Biochemist: The target is a DUF930 domain-containing protein from Rhizobium sp. 9140: MTPSEQAAYVPATPAIPQAKPTPAPAPKPAKTLYSKNILADPRVRGALDTLPPEARLVQICSIEALEQTRHSSAAFVPEIIKVFGRNGGLISGQHLSARGGAVRSRGVWREITFECTVNATFDTITAFRFALGGTIPRSAWASRRLPAD

The starting minibinder has 93 residues: MDEEEFARLLRYAAVVLLIALIAEVEKIGGEEYREEFMFMTNDAFSEKRIYRALRKLMELVRKSKDEEVREKLEKIVEEYVEYLDKALKELKE

Modelled complex:
């Protein structure tokens, strides 16, 4: 049972129509992986190597997602990424499916979806797909636990 | 090396080190710290949030009643503060 799904904000009780979330676009394969040198740096590698596999997977994939968004547009300056929203994501073995994620750029949160697979030793990304969605309205930030600052 | 790329690398390293420290503290301090620090790691990706998380971590370490655990946690926190301090100095320069 996932109470967060039942606690989804703005249930069907209001007298006026509620804005529906904009569907995230289907994630597309990344043409290039941008985090290879960062993940190989001894400072980053040493810290990653002390994490349990699930936490390591999340951090490795999050770093690549941030780098991908930065390369998606010269105007995009990613500050923070939140991998799991209230609808959650899924970790299955070596794979992370981040649905309902959000990335903040220049003080504004946007939807992000990404799929990320790492190798068997949890140190290298073998496949990455992502898509940026629309701007998340400020009225939804609190309920999605997205910090304003 | 590109100055902005180096700064991003140091910020990533600082965040990963904070997450690793929190995971190590959870392992040593037991389950009572787990939810508090897992929540902080999800939100501690800015310099301001890193310092907030560190202060809360130090408060929890000071509350430990087992002296051996407290001393071990304090040592680990001190090592992390040294790493964070060096990383932040490099970001400023």
């Amino acid at each position: 049972m996932t109470p967060s799904e039942q606690a989804a904000y703005v249930p069907a009780t209001p007298a006026i129509p509620q804005a529906k979330p904009t569907p995230a676009p289907a994630p597309k394969p990344a043409k290039t992986l941008y985090s290879k040198n960062i993940l190989a740096d001894p400072r980053v590698r040493g810290a990653l190597d002390t994490l349990p596999p699930e936490a390591r997977l999340v951090q490795i994939c999050s770093i690549e997602a941030l780098e991908q968004t930065r390369h998606s547009s010269a105007a995009f300056v990613p500050e923070i990424i939140k991998v799991f929203g209230r609808n959650g994501g899924l970790i299955s073995g070596q794979h992370l499916s981040a649905r309902g994620g959000a990335v903040r750029s220049r003080g504004v949160w946007r939807e992000i979806t990404f799929e990320c697979t790492v190798n068997a030793t949890f140190d290298t990304i073998t496949a990455f797909r992502f898509a940026l969605g629309g701007t998340i309205p400020r009225s939804a930030w609190a309920s999605r636990r997205l910090p304003a600052d | 090396m590109d100055e902005e790329e180096f700064a991003r690398l140091l910020r990533y390293a600082a965040v990963v080190l904070l997450i690793a420290l929190i995971a190590e503290v959870e392992k040593i301090g037991g389950e009572e710290y787990r939810e508090e620090f897992m929540f902080m790691t999800n939100d501690a990706f800015s310099e301001k949030r890193i310092y907030r998380a560190l202060r809360k971590l130090m408060e929890l370490v000071r509350k430990s009643k087992d002296e051996e655990v407290r001393e071990k946690l304090e040592k680990i926190v001190e090592e992390y503060v040294e790493y964070l301090d060096k990383a932040l100095k490099e970001l400023k320069e």

Where do they meet?

Structural biologist: The binder's first helix lies against a largely helical patch of the target, including Ile38, Ala47, Leu48, Leu51 and Ile63. Salt bridges join binder Arg8 to target Glu67, and binder Asp43 to target Lys82. All structures and binding outcomes here are computed, with no experiment behind them.

Biochemist: The starting design is our first template, and each swap goes into the best binder so far. Leu10, in the first helix, rests against the target's Arg43. Is tyrosine in its place a predicted improvement or a regression?

Structural biologist: A large regression. The variant has no reliable docking position, perhaps because the ring is too bulky beside Arg43.

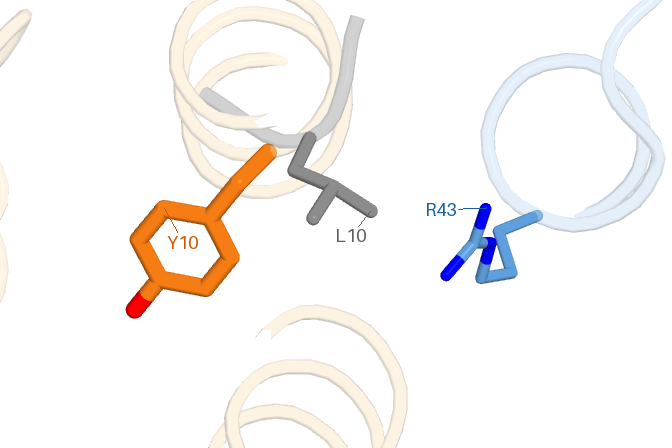
Tyrosine in place of Leu10 near Arg43, with the old side chain gray, the new one orange and target residues blue. Here and below, any dashes link polar atoms that lie close in one sampled model; the discussion ignores those that don't recur across predictions.

Biochemist: Leu17, on the same helix, touches the target's Ala47. What happens to predicted binding with tyrosine there?

Structural biologist: It goes up, making this the template. The binder repositions, and its Ile19 leaves target Leu51. Tyr17 lies across the target's Gly46, Ala47 and Thr50 and hydrogen-bonds to the Ala47 backbone. Such small residues probably leave room for a flat ring.

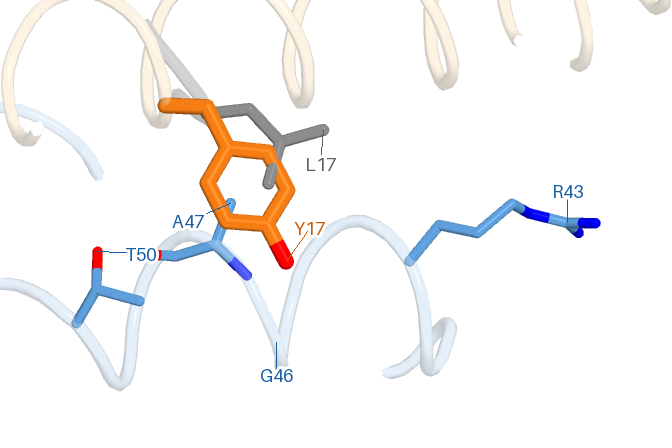
Tyrosine in place of Leu17, with target Arg43, Gly46, Ala47 and Thr50.

Biochemist: Arg8 pairs with the target's Glu67 but also sits against the like-charged Arg70. Is the predicted effect of isoleucine in its place positive, negative or null?

Structural biologist: Strongly negative, with no dependable complex. Losing the salt bridge presumably costs more than relieving any repulsion gains.

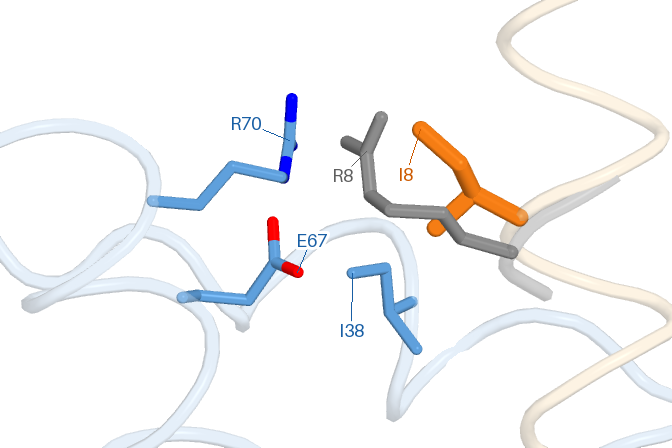
Isoleucine in place of Arg8, with target Ile38, Glu67 and Arg70.

Biochemist: Ala44, in the binder's strand, just grazes the target's Glu79. Is leucine there a modelled step forward or back?

Structural biologist: A step back. Leu44 finds no lasting partner, so its hydrophobic bulk seems to buy nothing. Binder Ile19 regains target Leu51, while binder Tyr17 loses target Gly46.

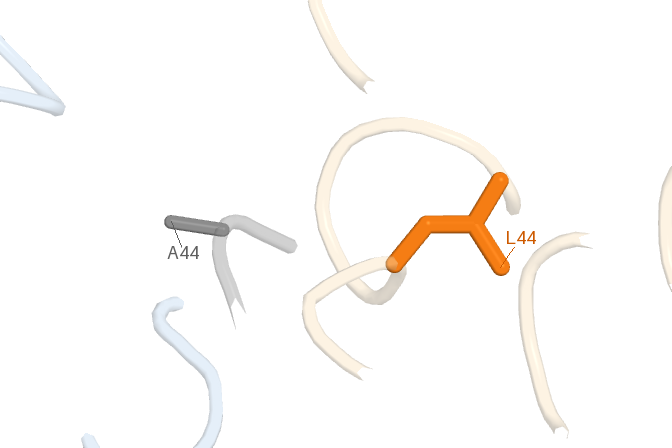
Leucine in place of Ala44, with the old binder laid onto the new pose and no target residue near enough to draw.

Biochemist: Ile19, in the first helix, leans on the target's Gln59. What is expected of binding with asparagine in its place?

Structural biologist: It likely goes down. Asn19 still meets Gln59, but binder Tyr17 again loses target Gly46. A polar amide may be a poor match so near the target's Leu51.

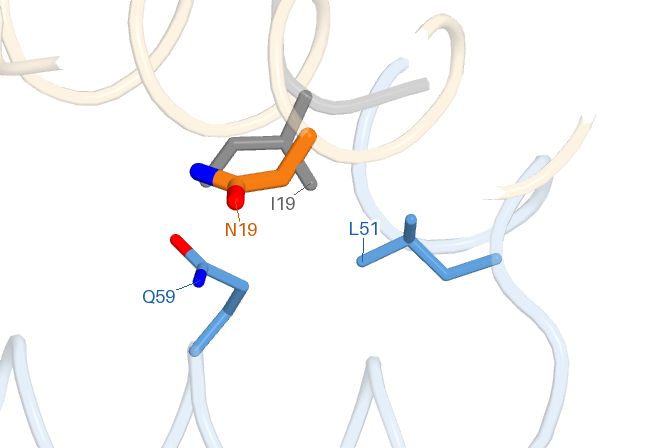
Asparagine in place of Ile19, with target Leu51 and Gln59.

Biochemist: Ala13, mid-helix, sits against the target's Val44. What is the computed effect of tryptophan there?

Structural biologist: Sharply negative. No convincing docking emerges. Where a methyl group already reaches the target, an indole probably forces the helices apart.

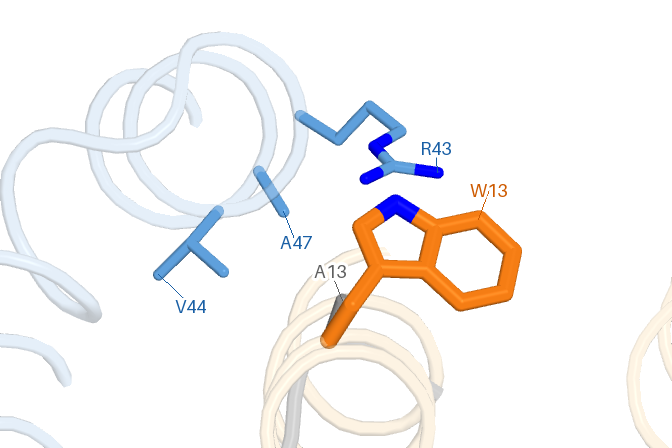
Tryptophan in place of Ala13, with target Arg43, Val44 and Ala47.

Biochemist: Further along that face, Ala20 brushes the target's Thr50 and Leu51. Is histidine in its place predicted to be better or worse?

Structural biologist: Far worse, with the binder's placement left uncertain. The gap may be too narrow for a polar ring.

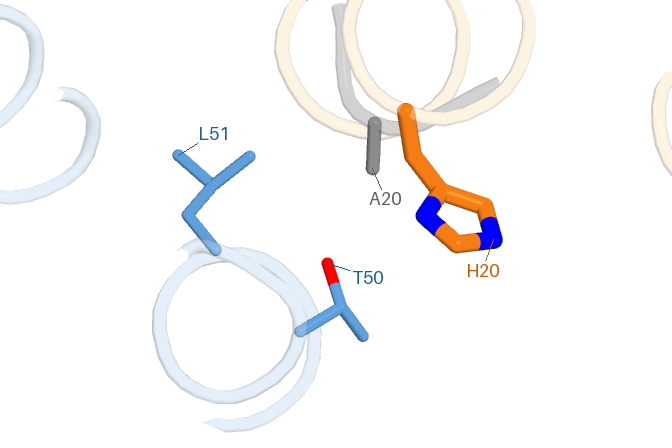
Histidine in place of Ala20, laid onto the earlier pose, with target Thr50 and Leu51.

Biochemist: Leu9, in the first helix, nestles among the target's Ile38, Asp41, Arg43 and Val44. Where does predicted binding go with tyrosine there?

Structural biologist: Down. Tyr9 keeps Ile38 and Asp41 and reaches the target's Asn37, but gives up Arg43 and Val44. Binder Tyr17 also slips off target Gly46. The ring apparently cannot settle where leucine does.

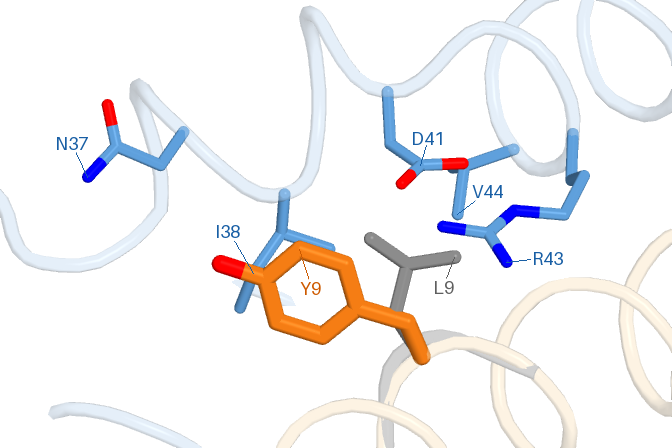
Tyrosine in place of Leu9, with target Asn37, Ile38, Asp41, Arg43 and Val44.

Biochemist: Arg49, in the binder's third helix, touches the target's Pro147 and forms a salt bridge with its Asp149. What is the expected effect of tryptophan in its place?

Structural biologist: Positive, and it joins Tyr17 in the template. Trp49 itself makes no consistent target contact, but the binder resettles. Its Asp43 gains a salt bridge to target Lys82, a backbone hydrogen bond to Val83 and contact with Phe84. Meanwhile its Tyr12 loses target Leu66, and its Tyr17 draws back from Gly46 and Ala47. The benefit looks indirect, perhaps from freeing the Asp43 loop to engage.

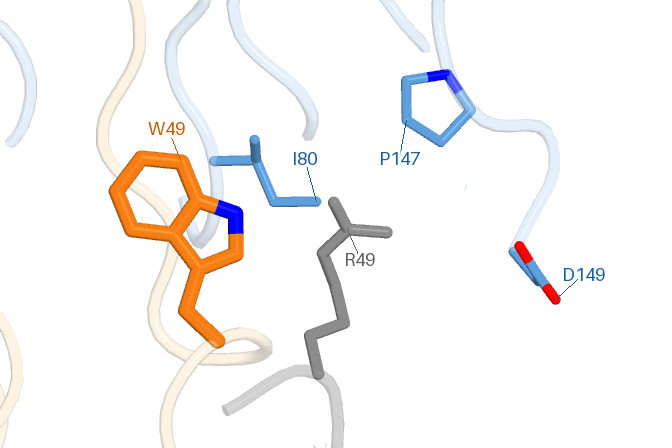
Tryptophan in place of Arg49, with target Ile80, Pro147 and Asp149.

Biochemist: Phe45, in the strand, contacts the target's Ile63 and Leu66, and its backbone hydrogen-bonds to target Ile81. Is tryptophan there a predicted gain or loss?

Structural biologist: A loss. The binder moves, and Trp45 trades those partners for the target's Ile80 and Asp149. Binder Asp43 loses target Val83 and Phe84. The larger ring probably does not fit phenylalanine's niche.

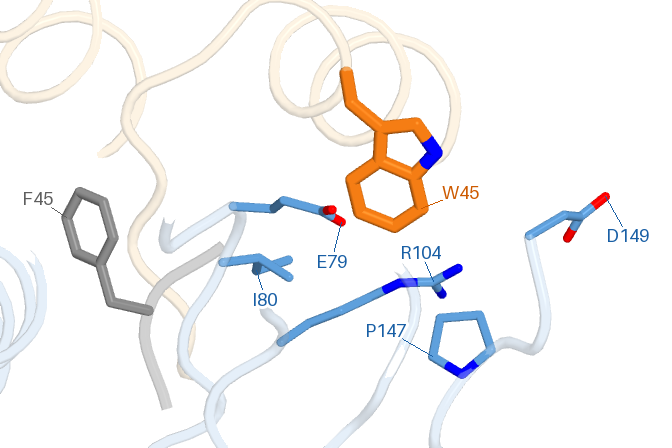
Tryptophan in place of Phe45, with target Glu79, Ile80, Arg104, Pro147 and Asp149.

Biochemist: What happens to modelled binding with serine in place of that same Phe45?

Structural biologist: It falls. Ser45 only skims the target's Leu66, Glu79 and Ile80, and the backbone bond to Ile81 goes, as do binder Asp43's links to Val83 and Phe84. Together these variants suggest that a phenylalanine-sized hydrophobic group holds the strand in position.

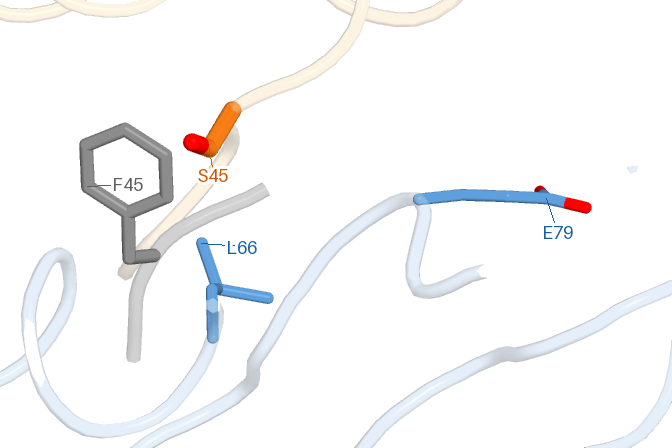
Serine in place of Phe45, with target Leu66 and Glu79.

Biochemist: Tyr12, in the first helix, lies against the target's Ile38 and Ile63 and hydrogen-bonds to its Glu67. What is lysine's predicted effect there?

Structural biologist: Very negative, with no trustworthy bound arrangement. Lysine might pair with Glu67, but it would put a charge beside the isoleucines and remove the ring covering them.

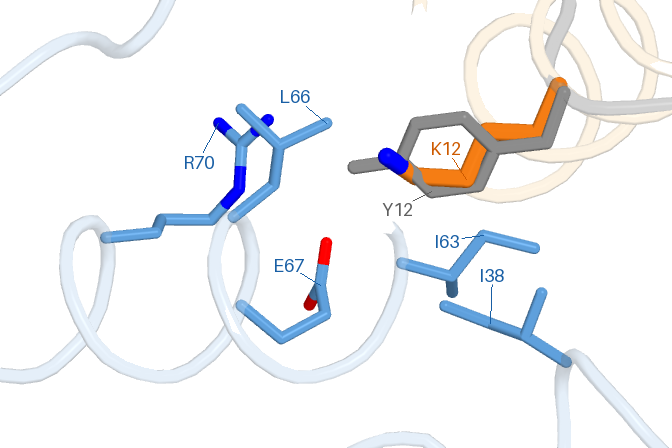
Lysine in place of Tyr12, with target Ile38, Ile63, Leu66, Glu67 and Arg70.

Biochemist: In this template, Ile19 touches the target's Leu51 as well as Gln59. Is glutamine in its place a computed improvement or a regression?

Structural biologist: A regression. Gln19 keeps only Gln59, and the binder shifts, its Asp43 letting go of target Lys82, Val83 and Phe84. As with asparagine, an amide seems a poor substitute for a hydrocarbon here.

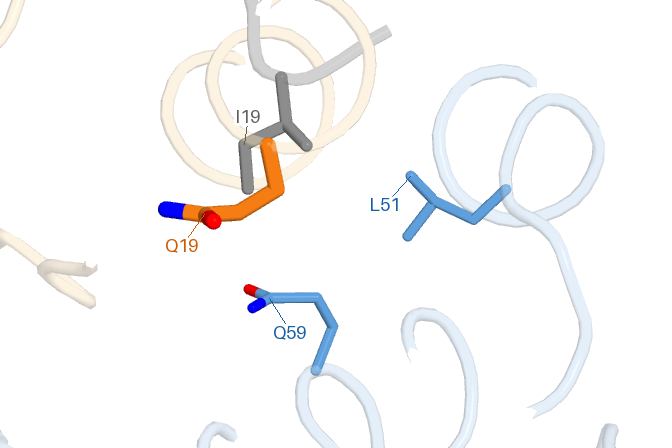
Glutamine in place of Ile19, with target Leu51 and Gln59.

Biochemist: Val16, one helical turn back, faces the target's Ala47, Leu48 and Leu51. What is binding expected to do with lysine there?

Structural biologist: Drop steeply. The binder finds no credible seat, probably because this swap would bury a charge among nonpolar side chains.

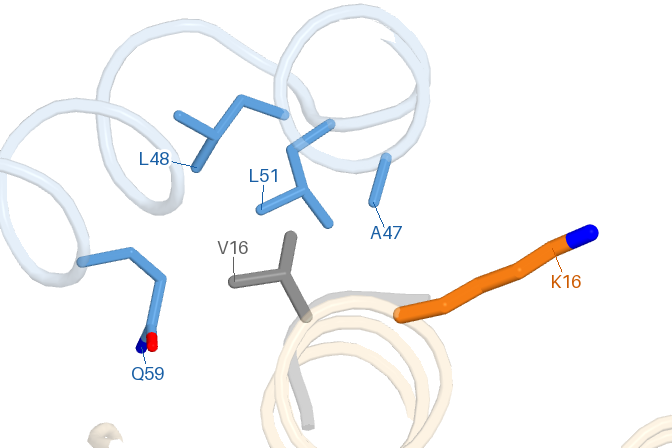
Lysine in place of Val16, with target Ala47, Leu48, Leu51 and Gln59.

Biochemist: Ser46, in the strand, rests on the target's Ile80. Is alanine's predicted effect positive, negative or null?

Structural biologist: Negative. Ala46 makes a backbone hydrogen bond to the target's Glu79, but binder Phe45 loses its bond to Ile81, and binder Asp43 loses Val83 and Phe84. Serine may help keep the strands aligned, though the contacts don't show how.

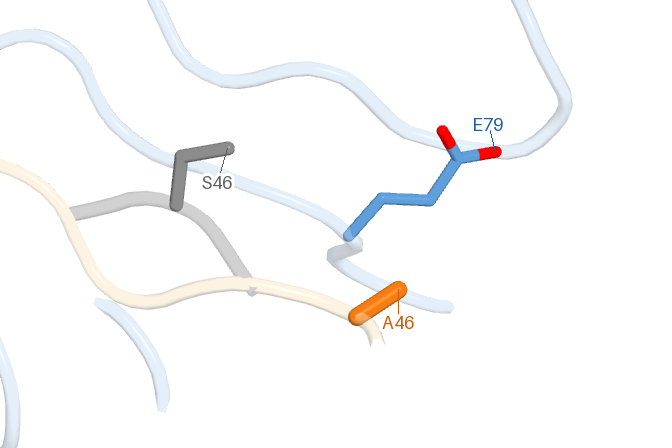
Alanine in place of Ser46, with target Glu79.

Biochemist: Glu90, in the binder's last helix, forms a salt bridge with the target's Arg43. Does leucine there help or hurt predicted binding?

Structural biologist: It hurts. Leu90 has no regular partner, and the binder slides. Its Lys48 and Trp49 pick up target Asp149, but its Asp43 loses Val83 and Phe84, and its Phe45 loses Leu66. The salt bridge probably steadies the whole arrangement.

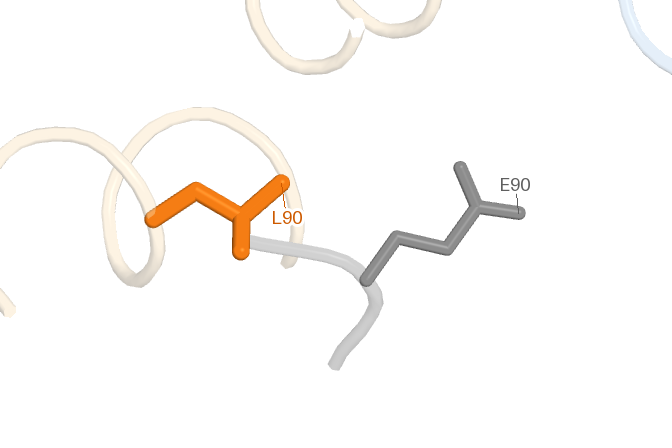
Leucine in place of Glu90, with the old binder laid onto the new pose and no target residue near enough to draw.

Biochemist: Tyr17 now makes only glancing contact with the target's Ala47. What happens to predicted binding with leucine back in its place?

Structural biologist: It goes down a long way. Leu17 does sit against Ala47, but the binder reorients and its Asp43 loses target Lys82, Val83 and Phe84. Tyrosine may favor the overall placement, though its own slight contact doesn't explain so large an effect.

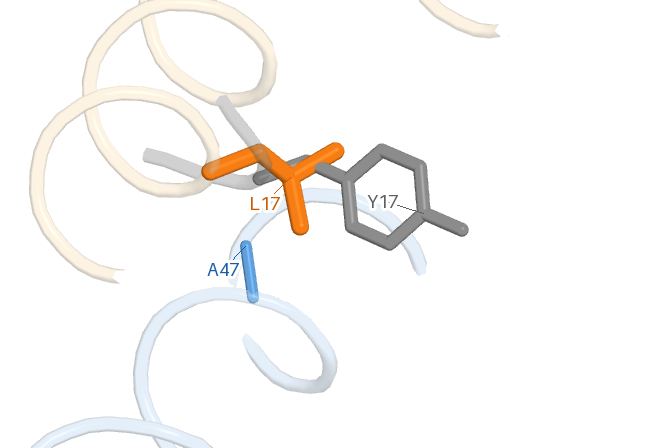
Leucine in place of Tyr17, with target Ala47.

Biochemist: Back to Val16, against the target's Ala47, Leu48 and Leu51. What is the predicted effect of isoleucine there?

Structural biologist: Positive, so it is carried forward. Ile16 keeps those partners and also reaches the target's Gln59. The extra carbon probably fills spare room while staying nonpolar, unlike lysine.

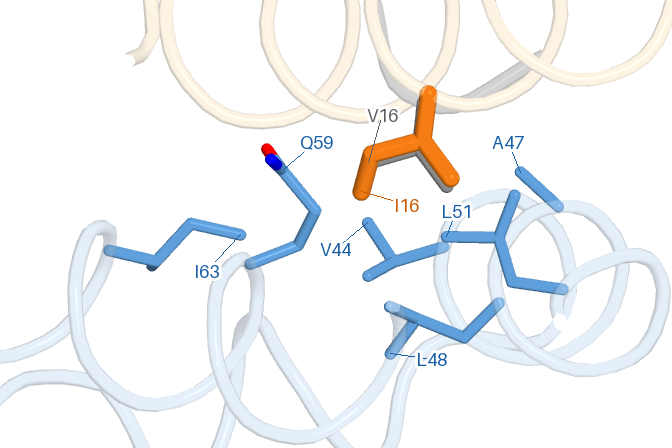
Isoleucine in place of Val16, with target Val44, Ala47, Leu48, Leu51, Gln59 and Ile63.

Biochemist: Which design is best overall?

Structural biologist: The one combining Ile16, Tyr17 and Trp49. It is predicted to bind far better than the start, with a confidently modelled interface. Its sequence is: MDEEEFARLLRYAAVIYLIALIAEVEKIGGEEYREEFMFMTNDAFSEKWIYRALRKLMELVRKSKDEEVREKLEKIVEEYVEYLDKALKELKE

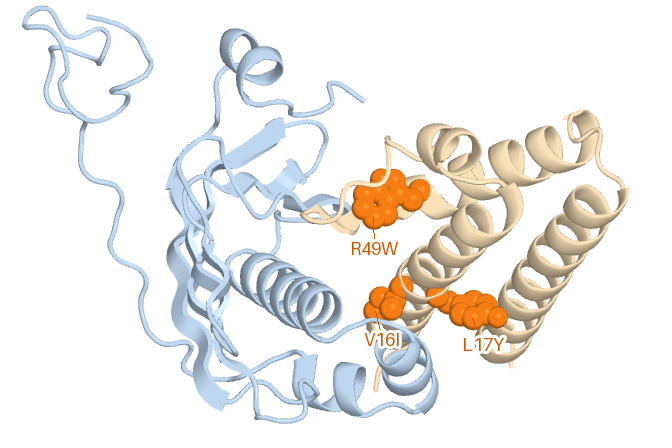
The final complex, with the target pale blue, the binder pale orange and the side chains that differ from the start as orange spheres.

Biochemist: So what does this target want from a binder?

Structural biologist: The predictions favor a closely fitted, mostly nonpolar helix face. On the binder, that means Leu9 and Tyr12 around target Ile38, and Ile16 and Ile19 against target Leu51 and Gln59, with small alanines at 13 and 20. Charged partners flank it, binder Arg8 for target Glu67 and binder Glu90 for target Arg43.

They also favor a second hold along target residues Ile80 to Phe84, made by binder Asp43, Phe45 and Ser46. Binder Tyr17 and Trp49 appear to support that arrangement indirectly.

In the binder, they argue against bulkier side chains at 9, 10, 13, 20 and 44, lysine at 12 or 16, amides at 19, and tryptophan or serine at 45. Replacing Arg8 or Glu90 with a hydrophobic residue is disfavored too.